Mutation trials on a nanobody against RaiA

The target is ribosome-associated translation inhibitor RaiA from an Alphaproteobacteria bacterium, possibly a single domain of it: MKDYFNIKATGKNIELGSFFQKYNLKKLSSVFLKYSANPISANTVLEKRNVFFKVKLDILIDNNIKFETLGRSKIATLALDEAVENISKRLRRHYRKIKNHRLLNNRIDNVKKDLVRFHLNS

The starting nanobody, numbered sequentially along its chain: EVQLVESGGGQVETGGSLRLSCQASGSDFSTLMMAWFRQRPGKEREFVATIQPNNGRTTYGSSVKGRFTISRDNAKSTVYLQMNSLKPEDTAVYYCYALTEEEQSWGQGTQVTVSS

Predicted complex (target, then binder):
């Protein structure tokens, strides 16, 4: 069954409780709202290894942009927190790149506009 | 719990326009990230547009950019999708989506059919 908007968590050889599912939604939605990110899907995989938990996050935004992060801790929610913080850093860097590209294009357009105005006013 | 009700779907000829509406209830609308998705015949559900609650920033799928416009009216707790220059490939069930820190919710969908 296809997940709606795909903010979901699954267990690798472990059953997830409702608390972790709610915690996952809260942590990811908060990040997407904070950074105004458009998440197409957000898949969290929780795996229990011997004495620690491993979290893998696979995030798809803007249709074609993928991020994958990891977190590890003796506590499942803290493993998720680490993975989510790494997503936050990647999102900040990504949107900074987009902002810089727009500013350069606006400069080019403004120069062209000023040249037209100069010619018409002469 | 957020509830979403879509309206405005129907049939229209190629090149025509439609405006979809989605009214939300059960939460403070001003805090909701609102989006539109669609499912074309035989295809997976795909992203169409989103609008952020805080700064109104919008994002569009590449196939609709320049033709579709998402907007919101917080006083009416409503998000809109203005669809212009419609093409037969825009035929789909369009779904409203809302995201909060507590839940994600979908509307039941509204059918848009674009004839040749």
């Amino acid at each position: 069954m296809k997940d709606y908007f795909n903010i979901k968590a699954t267990g690798k050889n472990i059953e997830l409780g409702s608390f972790f599912q709610k915690y996952n939604l809260k942590k990811l939605s908060s990040v997407f709202l904070k950074y105004s990110a458009n998440p197409i899907s957000a898949n969290t995989v929780l795996e229990k290894r011997n004495v620690f938990f491993k979290v893998k996050l696979d995030i798809l935004i803007d249709n074609n942009i993928k991020f994958e992060t990891l977190g590890r801790s003796k506590i499942a929610t803290l493993a998720l927190d680490e993975a989510v913080e790494n997503i936050s850093k990647r999102l900040r860097r990504h949107y900074r790149k987009i902002k810089n590209h727009r500013l350069l294009n606006n400069r080019i357009d403004n120069v062209k506009k000023d040249l037209v105005r100069f010619h018409l006013n002469s | 719990e957020v509830q979403l009700v879509e309206s405005g779907g129907g049939q229209v000829e190629t090149g025509g326009s439609l405006r979809l509406s989605c009214q939300a209830s059960g939460s403070d609308f001003s805090t909701l990230m609102m989006a539109w998705f669609r499912q074309r015949p035989g295809k997976e559900r795909e992203f169409v547009a989103t609008i952020q609650p805080n700064n109104g920033r919008t994002t569009y799928g590449s196939s609709v950019k320049g033709r579709f416009t998402i907007s919101r009216d917080n006083a009416k707790s409503t998000v809109y999708l203005q669809m212009n220059s419609l093409k037969p490939e825009d035929t789909a069930v369009y779904y409203c989506y809302a995201l909060t820190e507590e839940e994600q919710s979908w509307g039941q969908g509204t059918q848009v059919t674009v004839s040749s």

All structures and effects on binding here are computed predictions, and none has been tested experimentally.

Trial 1. With the starting design as the baseline, L99P sharply lowers predicted affinity for the target. Binder L99, in CDR3, rests against target I7 on a strand and S29 on a helix. With proline, the model finds no reliable binding mode. Proline shortens the side chain and constrains the backbone, and either could unsettle the loop.

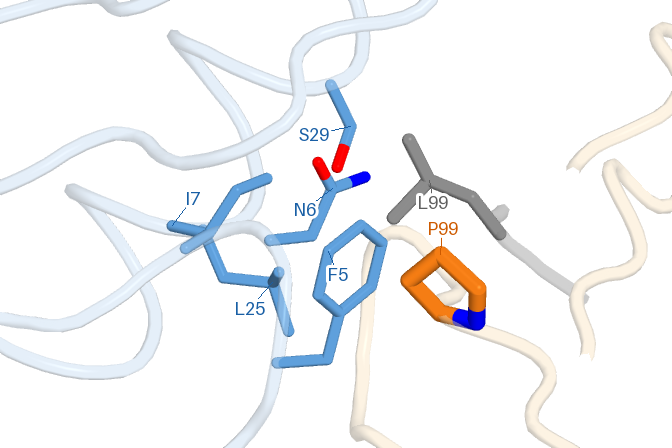
L99P beside target F5, N6, I7, L25 and S29, with the old side chain gray, the new one orange and target residues blue. Dashes in these pictures mark polar contacts in a single prediction; some don't hold up in repeat predictions, and the text doesn't count them.

Trial 2. The R57V and E103I variant shows essentially unchanged predicted binding. In CDR2, R57 hydrogen-bonds to the backbone of target S36, whereas valine only grazes target R102. In CDR3, glutamate and isoleucine at 103 both just brush target L25. The lost bond may be dispensable, or the two mutations may offset each other. Neither is kept.

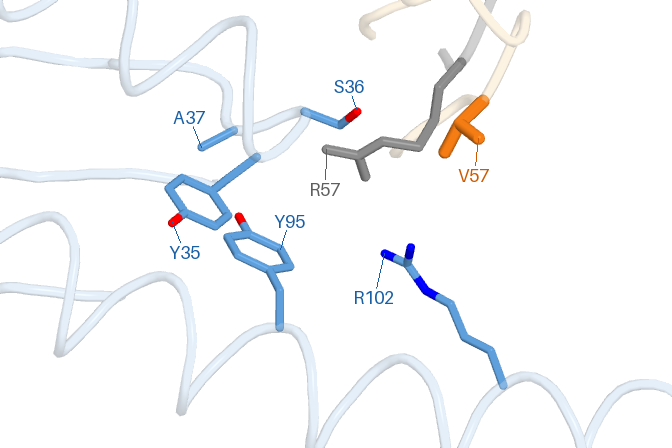
R57V with target Y35, S36, A37, Y95 and R102.

Trial 3. As for L99E, the binder is predicted to end up binding far worse. The leucine contacts with target I7 and S29 give way to a complex that cannot be placed with confidence. Burying a carboxylate beside an isoleucine is probably costly.

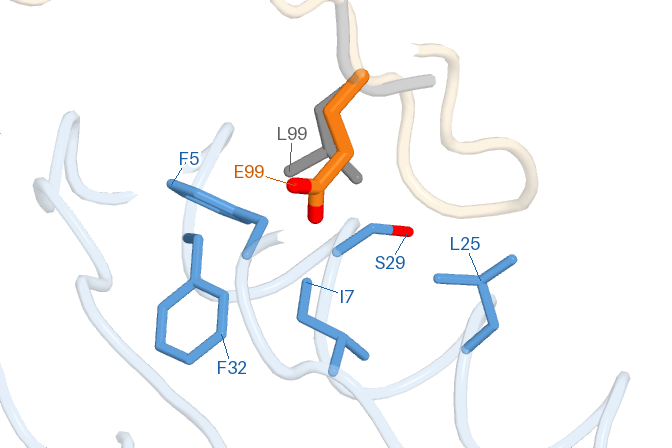
L99E laid onto the earlier design's pose, with target F5, I7, L25, S29 and F32.

Trial 4. Checked in silico, R57S looks like a downgrade. Serine replaces the arginine that reaches the backbone of target S36, and the pose becomes uncertain. Loss of that hydrogen bond is an incomplete explanation, since the valine variant also lacks it and holds level, albeit with a second mutation.

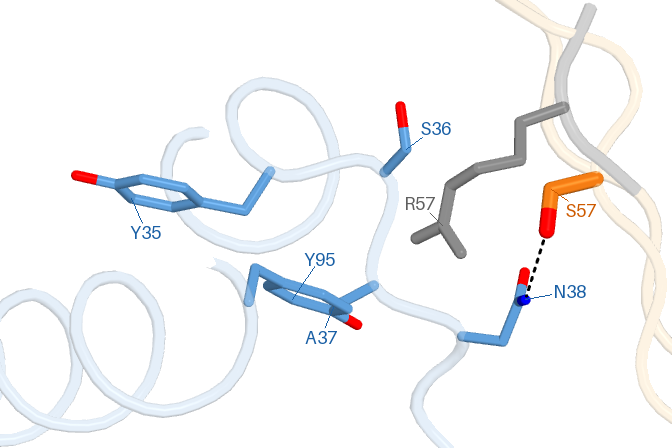
R57S with target Y35, S36, A37, N38 and Y95.

Trial 5. Following M33Q, modeled binding to the target is reduced. Binder M33, in CDR1, lies against target L33 and P39, and the glutamine variant has no dependable pose. The side chains are similar in length, so the likely problem is a polar amide facing two nonpolar residues.

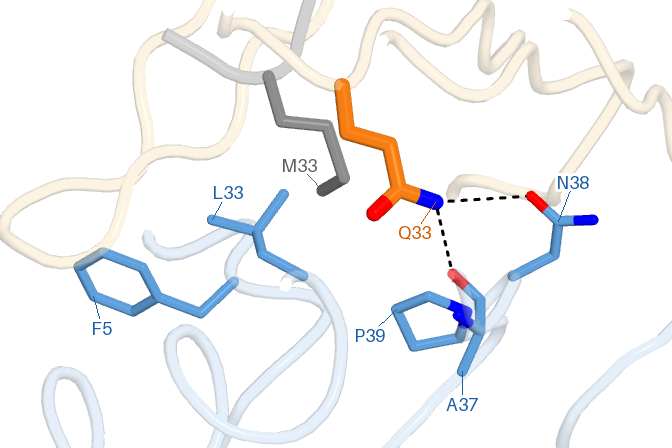
M33Q with target F5, L33, A37, N38 and P39.

Trial 6. Relative to the baseline, still the starting design, E101I raises predicted affinity. The CDR3 glutamate only skims target L25, K26, S29, S30 and L33 along the helix. Isoleucine settles against K26, S30 and L33, and its backbone hydrogen-bonds to S29. This helix face seems to suit a branched hydrocarbon, which can cover both the leucine and the aliphatic stem of the lysine. E101I joins the baseline.

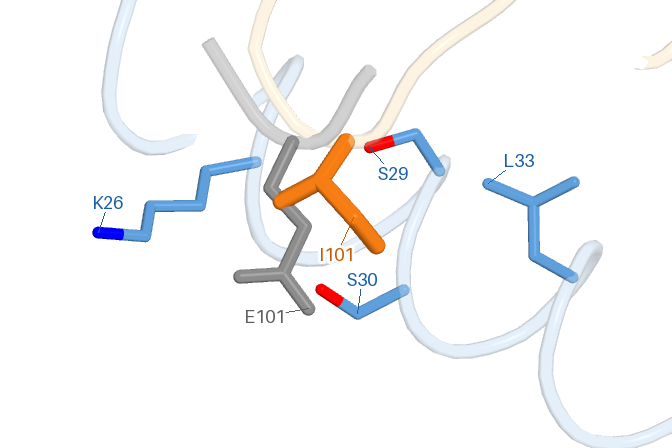
E101I with target K26, S29, S30 and L33.

Trial 7. The M33L and N54K variant shows better predicted binding. In the current baseline, binder M33 touches only target P39, while leucine engages both P39 and target L33. In CDR2, N54 has glancing contact with target L33 and S36, and lysine makes no lasting contact. Framework W106 loses its contact with target N6. Better nonpolar fit at 33 is a plausible cause, but the two mutations are not tested separately. Both are carried forward.

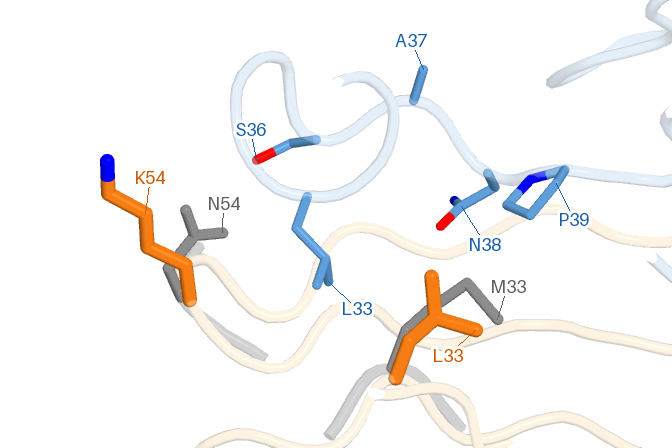
M33L and N54K with target L33, S36, A37, N38 and P39.

Trial 8. As for N55Y with I101M, the binder is expected to bind worse. CDR2 N55 hydrogen-bonds to target S36, and tyrosine finds no stable partner. Methionine at 101 still covers target K26, S30 and L33 but lacks the backbone hydrogen bond to S29. Either loss could account for the decline.

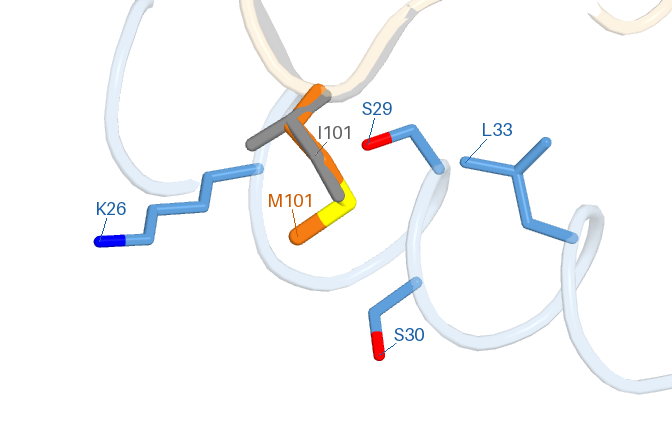
I101M with target K26, S29, S30 and L33, the old binder laid onto the new pose.

Trial 9. In silico, Q52L with I101N looks like a major downgrade. CDR2 Q52 hydrogen-bonds to target N38 and the backbone of A37, while leucine only leans on S36. Asparagine at 101 keeps the backbone bond to target S29 but gives up the packing against K26, S30 and L33. Binder R57 also loses its bond to target S36 and a salt bridge with D62. Both swaps seem to mismatch the local polarity, and their shares cannot be separated here.

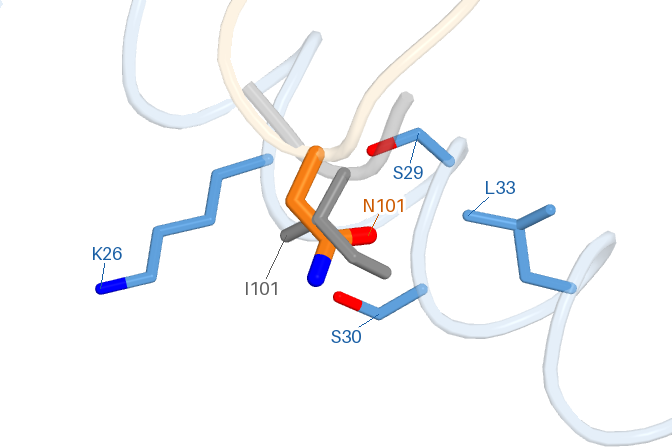
I101N with target K26, S29, S30 and L33.

Trial 10. Following L99F and E103R, predicted binding is greatly reduced. Phenylalanine keeps the contacts with target I7 and S29 and adds F32 and P39, while arginine at 103 stays marginal to target L25. Binder W106 gains target F5, but binder L33 parts from target L33, and CDR3 Q104 loses a hydrogen bond to the backbone of target N6. The larger ring may displace its neighbors, though the charge reversal could also matter.

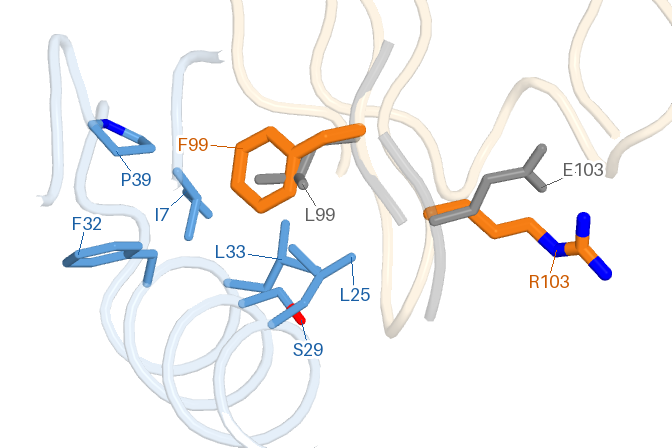
L99F and E103R with target I7, L25, S29, F32, L33 and P39.

Trial 11. Against the baseline, T59V with L99V lowers predicted affinity. Valine at CDR2 position 59 preserves the packing against target N38 and D62 but has no hydroxyl to bond with N38, which binder T50 now does instead. Valine at 99 scarcely reaches target I7 and S29. Binder W106 regains target N6, but I101 loses target K26, L33 and its bond to S29. A shorter residue at 99 may leave CDR3 poorly seated, although T59V could contribute.

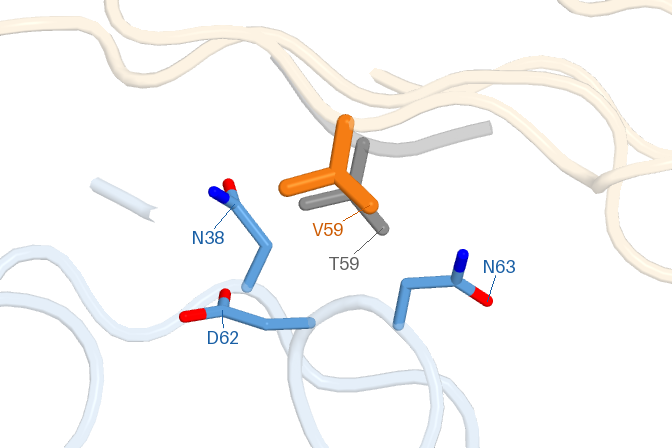
T59V with target N38, D62 and N63.

Trial 12. The E103G variant shows much poorer predicted binding. Glutamate hardly meets target L25, and glycine hardly meets L25 and S29, so local contacts do not explain the drop. Elsewhere, binder Q52, T59 and Y97 gain hydrogen bonds, but binder L33 and P53 both leave target L33, and N55 releases target S36. Glycine may make CDR3 too flexible and shift the whole binder.

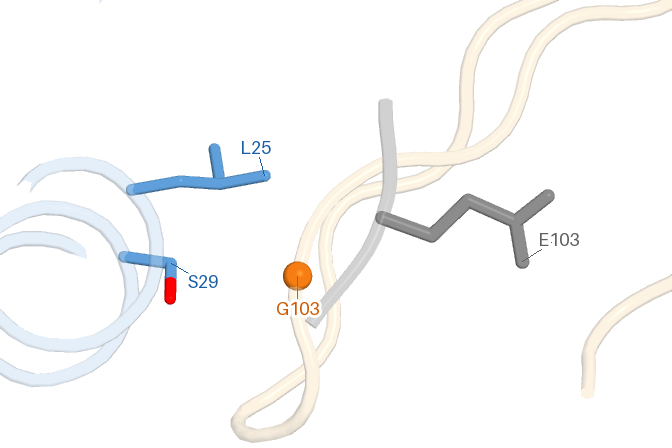
E103G with target L25 and S29.

Trial 13. As for Y97V, the modeled binder ends up binding far worse. Y97, at the base of CDR3, sits against target N6, whereas valine contacts F5. Binder T59 and L99 pick up target I40 and F5 respectively, but N55 loses its bond to target S36, and I101 loses target S30 and its bond to S29. The aromatic ring may help set the binding angle.

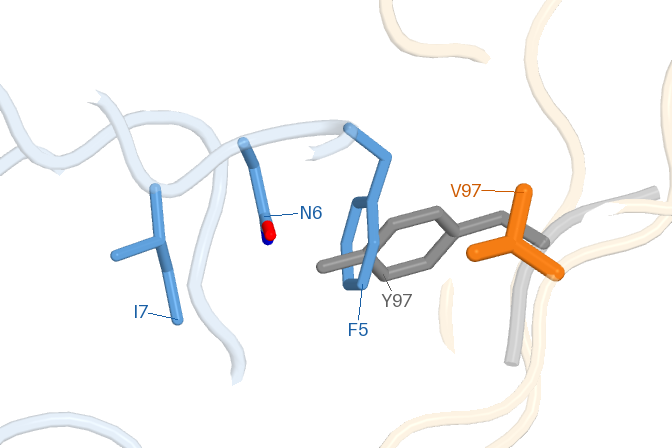
Y97V with target F5, N6 and I7.

Trial 14. Checked computationally, Y97I looks like a large downgrade. Isoleucine also trades target N6 for F5, and binder T59 again gains target I40. Binder I101 comes away from target L33, while Q104 loses its packing against target I7 and its bond to the N6 backbone. Two branched aliphatic replacements now suggest that hydrophobicity alone cannot stand in for tyrosine.

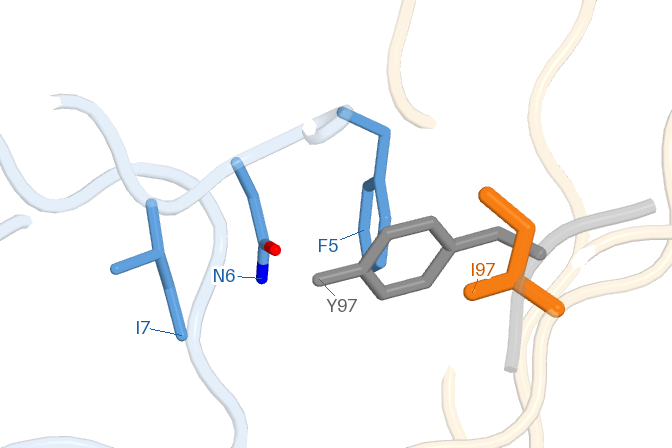
Y97I with target F5, N6 and I7.

Trial 15. Following I51Y and P53G in CDR2, computed binding is strongly reduced. I51 is only faintly in touch with target N38, P53 rests on target L33, and neither replacement holds a contact. Binder T59 gains a hydrogen bond to target D62, but binder L33 loses target L33 and Q52 loses N38. Removing proline's rigidity or adding a bulky tyrosine could each distort the loop.

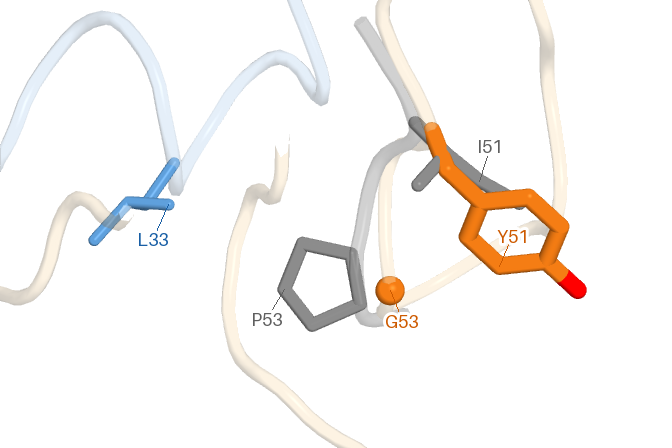
P53G and I51Y with target L33.

Trial 16. Compared with the baseline, L33Q with I101T sharply lowers predicted affinity. Glutamine at 33 keeps target P39 and bonds to the A37 backbone but abandons target L33. Threonine at 101 retains only target S30, losing K26, L33 and the bond to S29. Framework Y95 of the binder gains target M1. The new contacts apparently cannot make up for uncovering target L33 from two sides.

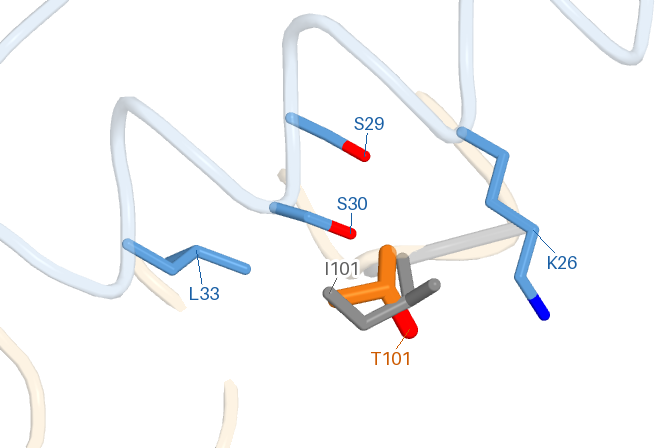
I101T with target K26, S29, S30 and L33.

Trial 17. The T50A variant shows better predicted binding. Threonine and alanine at this CDR2 position both sit against target N38. Nearby, binder Q52 gives up its packing against N38, keeps its hydrogen bond to it and adds one to the backbone of target F32. Binder W106 recovers target N6. The smaller side chain may give Q52 room to settle. T50A enters the baseline.

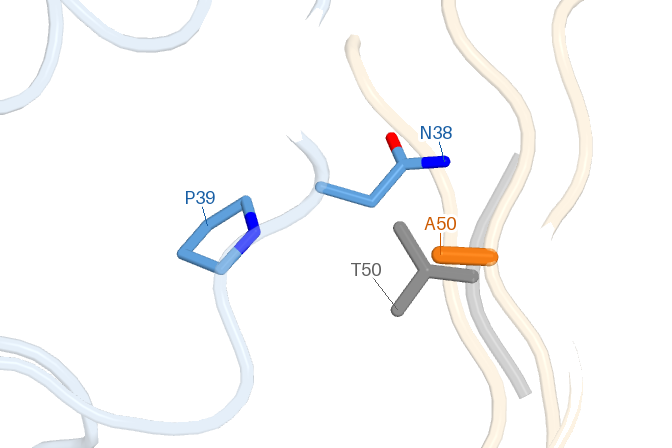
T50A with target N38 and P39.

Trial 18. As for Q52L alone, the binder is predicted to bind far worse. Glutamine hydrogen-bonds to target N38 and the backbones of F32 and A37. Leucine lies against S36 and N38 but can form none of those bonds, probably leaving polar groups buried without partners. This suggests that Q52L could by itself account for the drop in trial 9. The baseline stands.

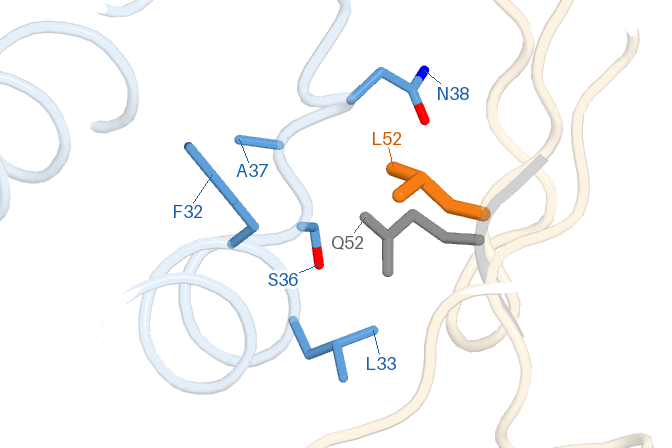
Q52L with target F32, L33, S36, A37 and N38.

The best design carries M33L, T50A, N54K and E101I. It is predicted to bind far better than the start, with a confidently modeled interface.

Its sequence: EVQLVESGGGQVETGGSLRLSCQASGSDFSTLLMAWFRQRPGKEREFVAAIQPKNGRTTYGSSVKGRFTISRDNAKSTVYLQMNSLKPEDTAVYYCYALTIEEQSWGQGTQVTVSS

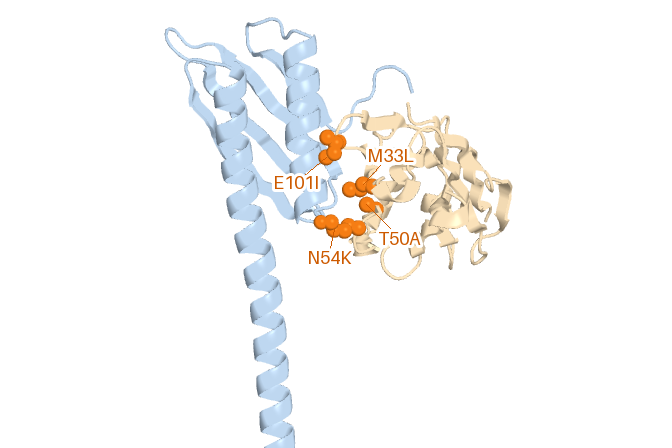
The final complex, with the target pale blue, the binder pale orange and the side chains that differ from the start as orange spheres.

The predictions favor nonpolar cover for the target's helix and nearby P39. Binder L33, P53 and I101 converge on target L33, and isoleucine at 101 has the clearest support from a single mutation. Between target I7 and S29, leucine at binder 99 outperforms every alternative tried, although the smaller valine and larger phenylalanine appear only in pairs.

At target S36 to N38, the models favor hydrogen-bonding side chains, above all binder Q52, with a small alanine at 50. Binder N55, R57 and T59 extend this polar network, R57 also pairing with target D62, but their individual importance is less certain. Along target Y4 to I7, binder Y97 and W106 supply aromatic packing and Q104 bonds to the backbone, while framework F47 covers target I40.

The predictions argue against proline or glutamate at binder 99, polar side chains at 33 and 101, leucine at 52, serine at 57, valine or isoleucine at 97, and glycine at 103. They also caution against trusting a mutation just because it adds a contact, since such gains often accompany losses elsewhere on the interface.